# Fitting a minibinder to a DUF5063 protein

How does a small helical protein grip a surface that mixes oily side chains with charged ones? Covering nonpolar groups is generally favorable, but a charge gives up water when it enters an interface and needs a partner in return. This site, on a bacterial DUF5063 domain-containing protein, sets that problem for an 80-residue minibinder.

The target sequence: MNRSQAIAAAEHFLATVWGEKLPSDEALLSALDRLVAAYHETPHGDATDAEIDAPRQDGPSLYKQVAERFPAYGYYPVADPTKSLDDALMTADAIDDLADLTLDMREVLWFAENVSIDDAHFAFRLHHFHWGQHARELAIFLCGRLWG

The starting binder: GLEITPELVEKFKEVVKELSGLSENEFFRKTSKMVYDYLLEESGRGGINNAYLTSDERKAQRRMVKLLIKLYREYKAENQ

Computation, not measurement, supplies every structure here and every verdict on whether a change strengthens, weakens or maintains binding. Each step modifies the current lead, and its changes are kept only if the result ranks higher.

## Lysine 59 to isoleucine

Q: What happens if we change lysine 59 to isoleucine in the binder's third helix?

A: The change is expected to enhance affinity, and this variant becomes the current lead. Lysine forms a salt bridge with the target's Asp53; isoleucine still rests against that residue, without the charge. Meanwhile, binder Asp56 gains a salt bridge to target Arg56. That pairing, along with nonpolar packing, may outweigh the loss.

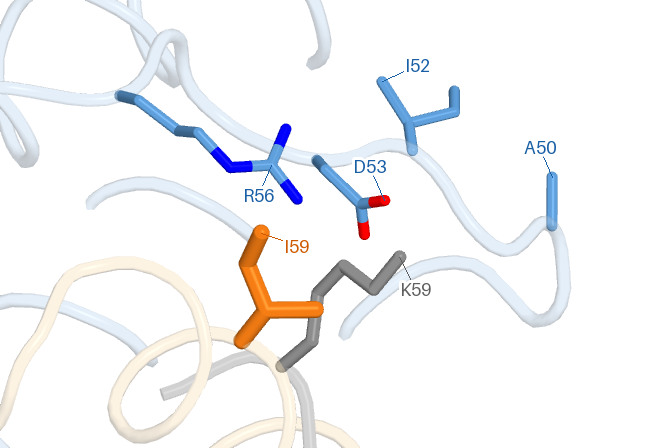
Lysine 59 (gray) to isoleucine (orange), with target Ala50, Ile52, Asp53 and Arg56 in blue. These views use one predicted model apiece and draw its polar contacts as dashes; the description keeps to bonds found in a majority of the models.

## Arginine 58 to glutamine

Q: And next door, arginine 58 to glutamine?

A: This is predicted to be harmful, so arginine stays. It forms salt bridges with target Asp104 and Glu107, lies against Leu103 and His127, and hydrogen-bonds to the histidine. Glutamine keeps only the packing against His127. A shorter, neutral side chain apparently serves this acidic patch less well.

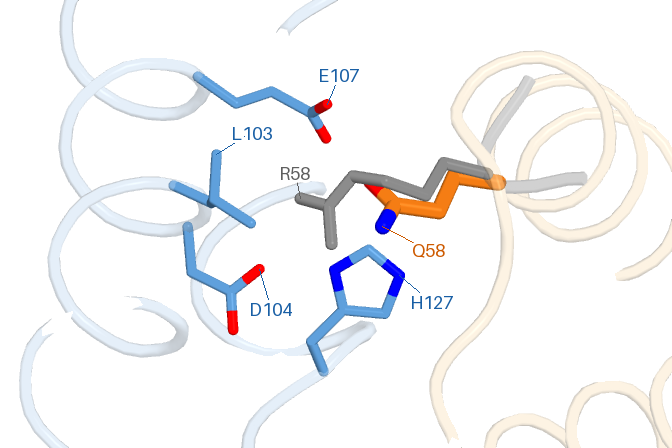
Arginine 58 to glutamine, beside target Leu103, Asp104, Glu107 and His127.

## Asparagine 25 to valine

Q: In the binder's second helix, what does asparagine 25 to valine do?

A: It is predicted to be harmless, though no improvement, and is not kept. A hydrogen bond to target His44 gives way to packing. Elsewhere, binder Tyr36 gains a hydrogen bond to target His130, while binder Arg62 loses its bond to the backbone of target Asp119. These trades may roughly cancel.

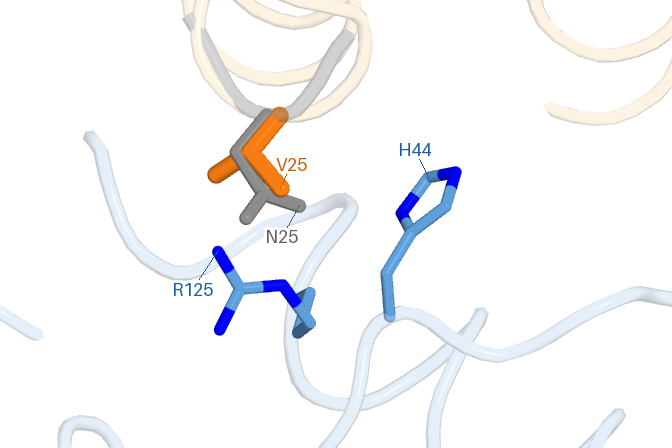
Asparagine 25 to valine, near target His44 and Arg125.

## Tyrosine 52 to isoleucine, arginine 62 to glutamate, arginine 63 to lysine

Q: Suppose we combine tyrosine 52 to isoleucine, in a binder loop, with arginine 62 to glutamate and arginine 63 to lysine in the third helix?

A: The set is expected to reduce affinity greatly and is dropped. Binder Arg62 pairs with target Asp119 and lies across Phe111, Phe122 and Leu126. Glutamate loses the aromatic contacts and puts negative charge beside that aspartate. Binder Lys63 keeps a salt bridge to target Glu51 but not Asp53, and binder Ile52 meets target Asp100. Charge reversal is the likeliest cause, although this step cannot isolate it.

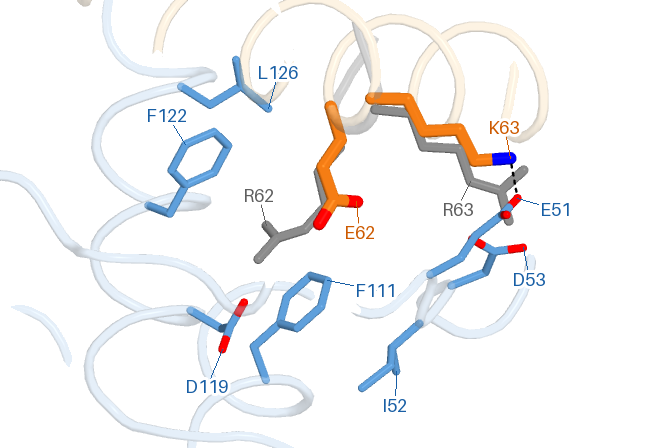
Arginine 62 to glutamate and arginine 63 to lysine, with target Glu51, Asp53, Phe111, Asp119, Phe122 and Leu126.

## Arginine 58 to valine

Q: How does arginine 58 to valine fare in the third helix?

A: Valine is expected to reduce affinity, so the current lead stands. It touches target Arg56 and His127 but cannot pair with Asp104 or Glu107, and binder Asp56 loses its salt bridge too. As with glutamine, the result suggests that this position needs reach and positive charge.

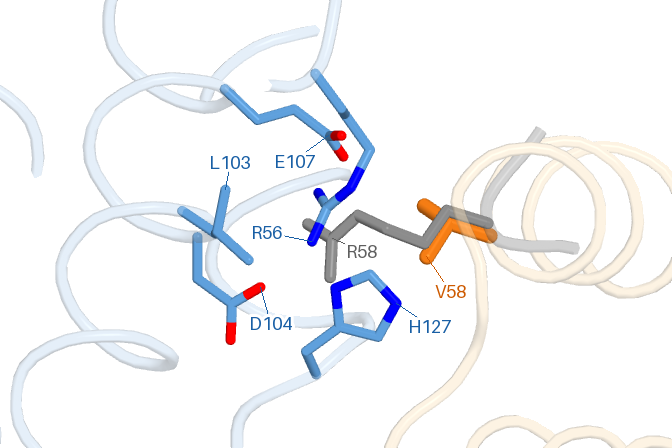
Arginine 58 to valine, among target Arg56, Leu103, Asp104, Glu107 and His127.

## Arginine 29 to aspartate

Q: What about reversing a charge in the second helix, arginine 29 to aspartate?

A: The reversal is predicted to be helpful and joins the current lead. Arginine only grazes target Tyr39, whereas aspartate hydrogen-bonds to it and forms a salt bridge with target Arg125. Binder Asn25 also settles against target Pro43 and Arg125 and bonds to the His44 backbone. An acid plausibly fits because this corner of the target carries positive charge.

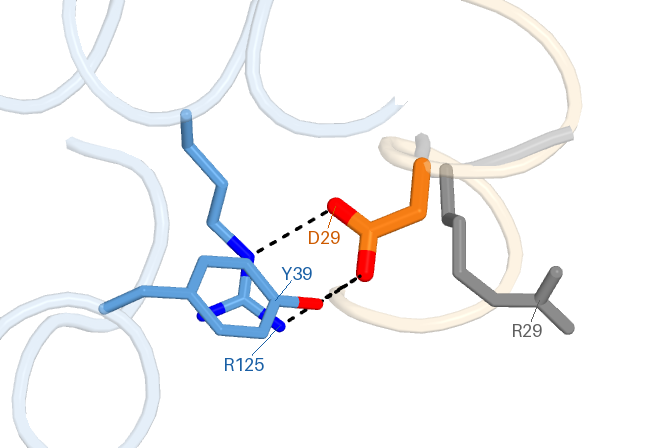
Arginine 29 to aspartate, with target Tyr39 and Arg125.

## Asparagine 49 to tyrosine

Q: In the binder's loop, what comes of asparagine 49 to tyrosine?

A: Affinity is expected to stay about the same, and asparagine remains. It has no lasting partner, while tyrosine lies against target Val78 and Met90 and hydrogen-bonds to Glu137. The added contacts do not explain the flat result.

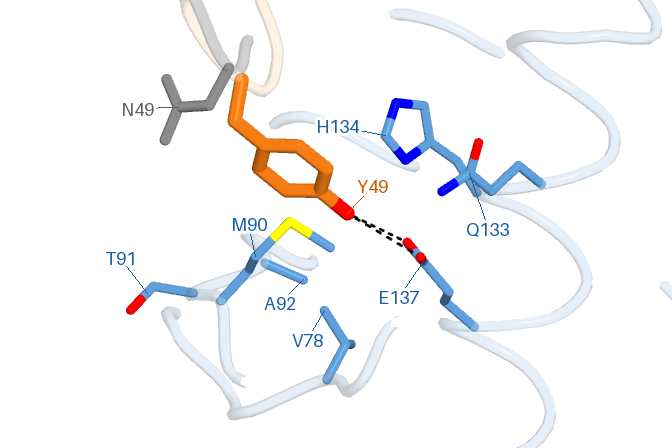
Asparagine 49 to tyrosine, near target Val78, Met90 and Glu137.

## Aspartate 29 to isoleucine, tyrosine 52 to methionine, arginine 62 to lysine

Q: Now take aspartate 29 to isoleucine, tyrosine 52 to methionine and arginine 62 to lysine, spanning the second helix, loop and third helix. What follows?

A: Together they are predicted to be very harmful, and none is kept. Isoleucine forfeits the salt bridge to target Arg125 and the hydrogen bond to Tyr39. Lysine still pairs with target Asp119 but loses its backbone and the Phe111 contact. Methionine reaches target Asp100 and Leu103 in place of Gly59. The losses at binder positions 29 and 62 could both contribute.

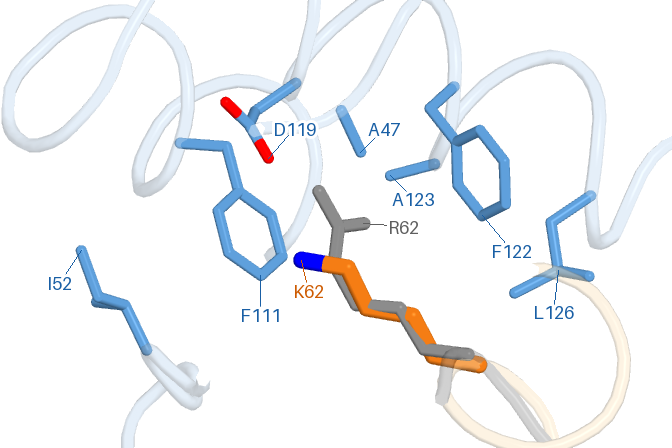
Arginine 62 to lysine, with target Phe111, Asp119, Phe122 and Leu126.

## Glutamine 80 to alanine

Q: What is the effect of glutamine 80 to alanine, at the binder's C-terminus?

A: The prediction is a harmless change with no benefit, so it is left out. Neither side chain holds on to the target, which probably accounts for the indifference.

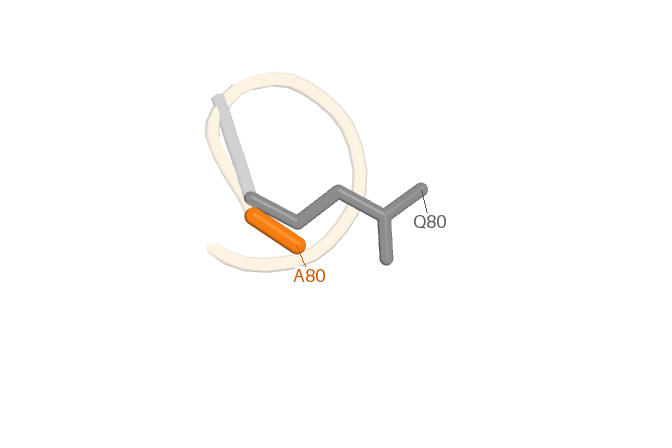
Glutamine 80 to alanine, with no target residue near enough to draw.

## Phenylalanine 28 to glycine, aspartate 29 to leucine, isoleucine 59 to methionine

Q: How do phenylalanine 28 to glycine and aspartate 29 to leucine, in the second helix, combine with isoleucine 59 to methionine in the third?

A: They are expected to reduce affinity sharply and are discarded. The phenylalanine ring nestles among target His44, Phe122, Arg125 and Leu126; glycine merely brushes His44. Leucine finds target Phe129 but surrenders aspartate's polar bonds, while methionine keeps the contact with target Asp53. The vacated ring space and broken salt bridge are plausible causes, with their shares unknown.

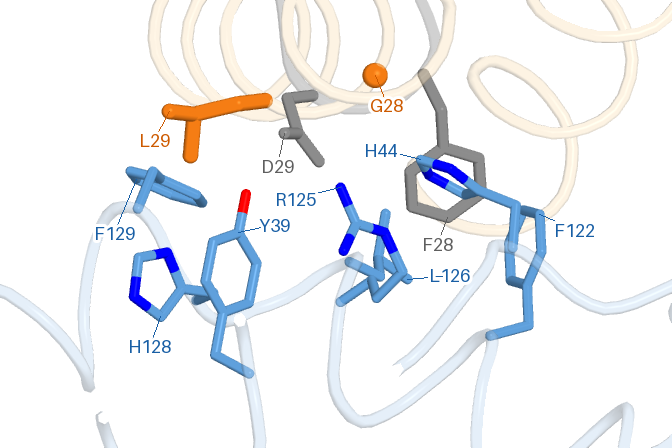
Phenylalanine 28 to glycine and aspartate 29 to leucine, with target Tyr39, His44, Phe122, Arg125, Leu126 and Phe129.

## Lysine 33 to glutamine

Q: Farther along the second helix, does lysine 33 to glutamine matter?

A: It is predicted to be neutral, and lysine stays. Either side chain leans on target Phe129, so the charge seems dispensable. New contacts from binder Tyr52, including a hydrogen bond to target Asp104, bring no evident advantage.

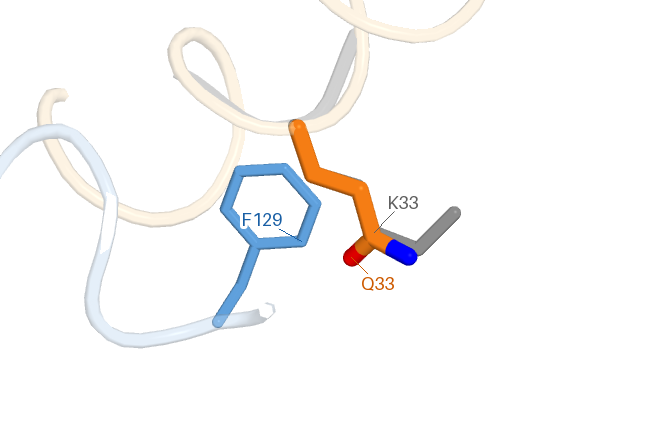
Lysine 33 to glutamine, beside target Phe129.

## Valine 65 to leucine

Q: What if we enlarge a third-helix side chain, valine 65 to leucine?

A: Leucine is expected to preserve affinity and is not adopted. Both residues sit against target Phe122 and Leu126, suggesting that this oily patch accepts either size. Binder Ser55 and Gln61 lose hydrogen bonds at no apparent net cost.

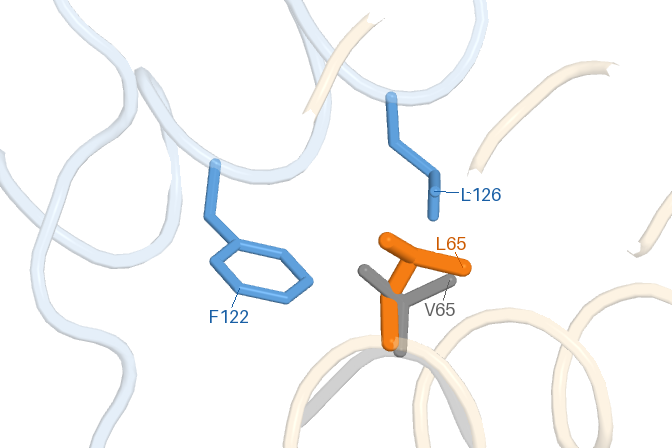
Valine 65 to leucine, with target Phe122 and Leu126.

## Asparagine 25 to aspartate

Q: Back in the second helix, how does asparagine 25 to aspartate compare?

A: Predicted affinity hardly moves, so the current lead is unchanged. These similarly shaped residues both touch target Pro43 and Arg125 and hydrogen-bond to the His44 backbone. The added charge yields no new salt bridge.

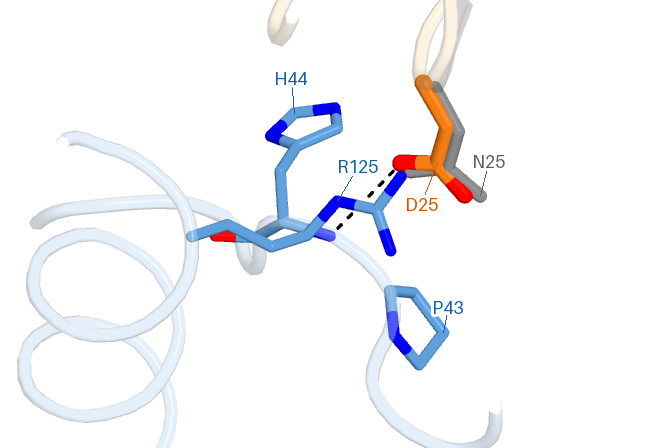
Asparagine 25 to aspartate, near target Pro43, His44 and Arg125.

## Arginine 63 to tyrosine

Q: What do you expect from arginine 63 to tyrosine in the third helix?

A: The swap is predicted to be harmless but is not carried forward. Arginine forms salt bridges with target Glu51 and Asp53; tyrosine rests on the first and hydrogen-bonds to the second. Those charge pairs with the target's loop may be worth little overall.

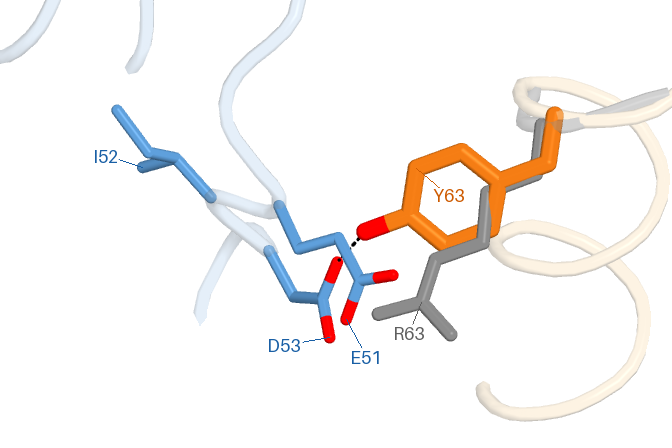
Arginine 63 to tyrosine, beside target Glu51, Ile52 and Asp53.

## Asparagine 49 to arginine, tyrosine 52 to proline, arginine 73 to lysine

Q: Consider asparagine 49 to arginine and tyrosine 52 to proline in the loop, plus arginine 73 to lysine in the third helix. Which way does this go?

A: The combination is expected to enhance affinity and becomes the current lead. Where asparagine has no steady partner, arginine pairs with target Glu137, lies along Met90 and bonds to the Thr91 backbone. Binder Asn50 now engages target His130 and His134. Proline gives up tyrosine's contact with target Gly59 but may stiffen the loop, and lysine preserves the salt bridge to target Asp46. Better loop anchoring is a reasonable inference, though no single change can take the credit.

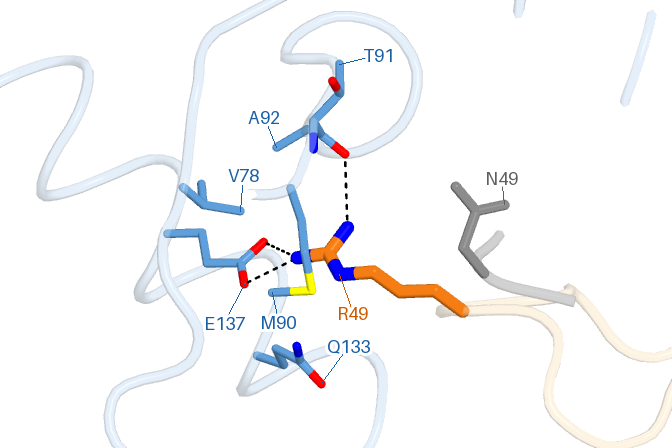
Asparagine 49 to arginine, with target Val78, Met90, Thr91 and Glu137.

## Tyrosine 36 to tryptophan, arginine 49 to tryptophan, arginine 62 to tyrosine

Q: What about tyrosine 36 to tryptophan in the second helix, arginine 49 to tryptophan in the loop and arginine 62 to tyrosine in the third helix?

A: This set is predicted to be harmful and is put aside. Binder Trp36 spreads from target Phe129 to His127 and His130, and binder Tyr62 adds target Ala47 and Ala123. However, position 49 loses its salt bridge to target Glu137, position 62 retains only hydrogen bonding to target Asp119, and binder Asn50 disengages. Extra packing apparently cannot repay these losses.

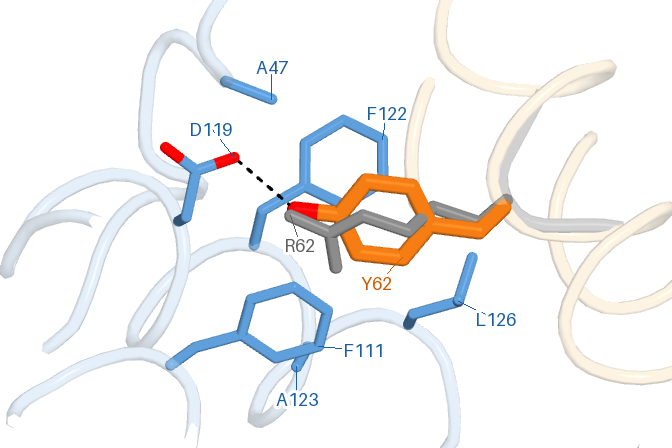
Arginine 62 to tyrosine, among target Ala47, Phe111, Asp119, Phe122, Ala123 and Leu126.

## Arginine 63 to aspartate

Q: How does the third helix respond to arginine 63 to aspartate?

A: The change is expected to leave affinity much as it is, and arginine is retained. Salt bridges to target Glu51 and Asp53 vanish, and aspartate sits near the like-charged Glu51, while binder Gln61 regains a hydrogen bond to target His127. The contacts do not readily explain such tolerance; perhaps water screens these charges.

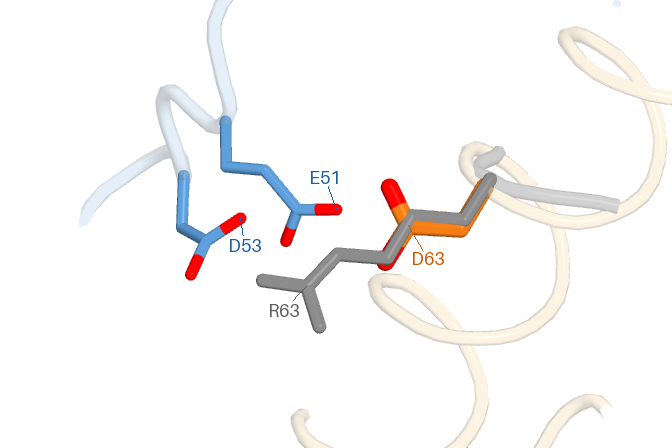
Arginine 63 to aspartate, near target Glu51 and Asp53.

## Glutamate 24 to tyrosine

Q: And glutamate 24 to tyrosine, early in the second helix?

A: Tyrosine is predicted to be neither helpful nor harmful and is not kept. It still touches target His44, losing the hydrogen bond but also removing a negative charge near target Asp46. Binder Asn25 and Asp29 shift their contacts toward the target histidine's side chain, and the effects may balance.

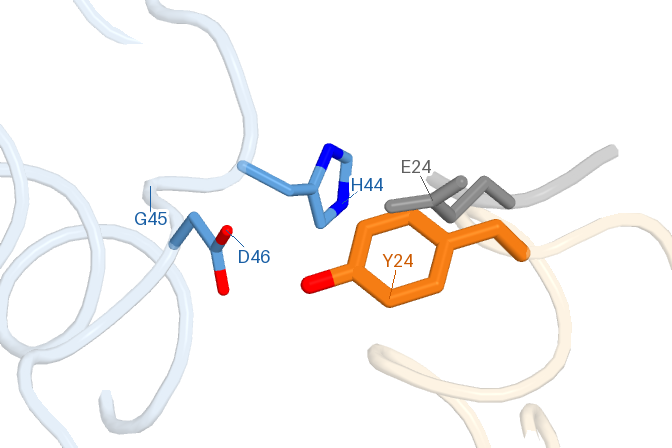
Glutamate 24 to tyrosine, with target His44, Gly45 and Asp46.

## What this target wants from a binder

The best design of the series: GLEITPELVEKFKEVVKELSGLSENEFFDKTSKMVYDYLLEESGRGGIRNAPLTSDERIAQRRMVKLLIKLYKEYKAENQ

It carries Asp29, Arg49, Pro52, Ile59 and Lys73 in place of the starting residues. It ranks far above the start in predicted binding, and its interface is modelled with confidence.

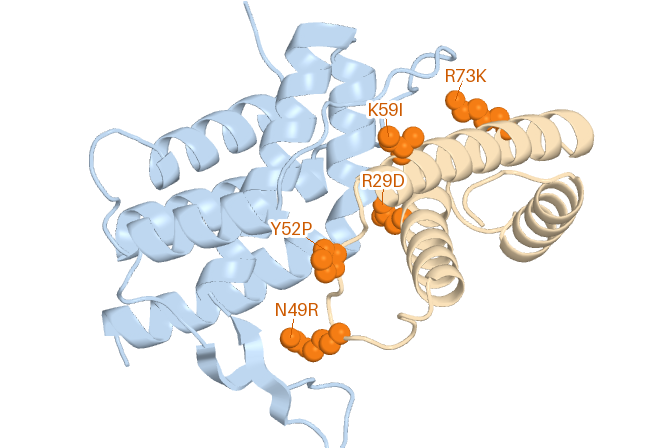
The whole final complex, with the target pale blue, the binder pale orange and side chains that differ from the start as orange spheres.

The predictions favor a nonpolar center with well-matched charges around it. Binder Phe28 and a valine or leucine at 65 cover target Phe122 and Leu126. The clearest charge preferences are arginine at binder position 58, facing target Asp104 and Glu107, and aspartate at 29, facing target Arg125 and Tyr39. At binder position 59, isoleucine is preferred to lysine despite the neighboring acid.

Combined changes give less direct support to the ring at binder position 28, to arginine at 62, reaching across target aromatics to Asp119, and to arginine at 49, pairing with target Glu137 from a loop that has proline at 52. Binder positions 24, 25, 33, 63 and 80 tolerate the replacements tried singly.

The predictions argue against short, neutral residues at 58 and, more tentatively, against an acid at 62, glycine at 28 or an oily residue at 29. They also caution against valuing a contact just because it appears: a salt bridge that seems important at 58 looks dispensable at 63.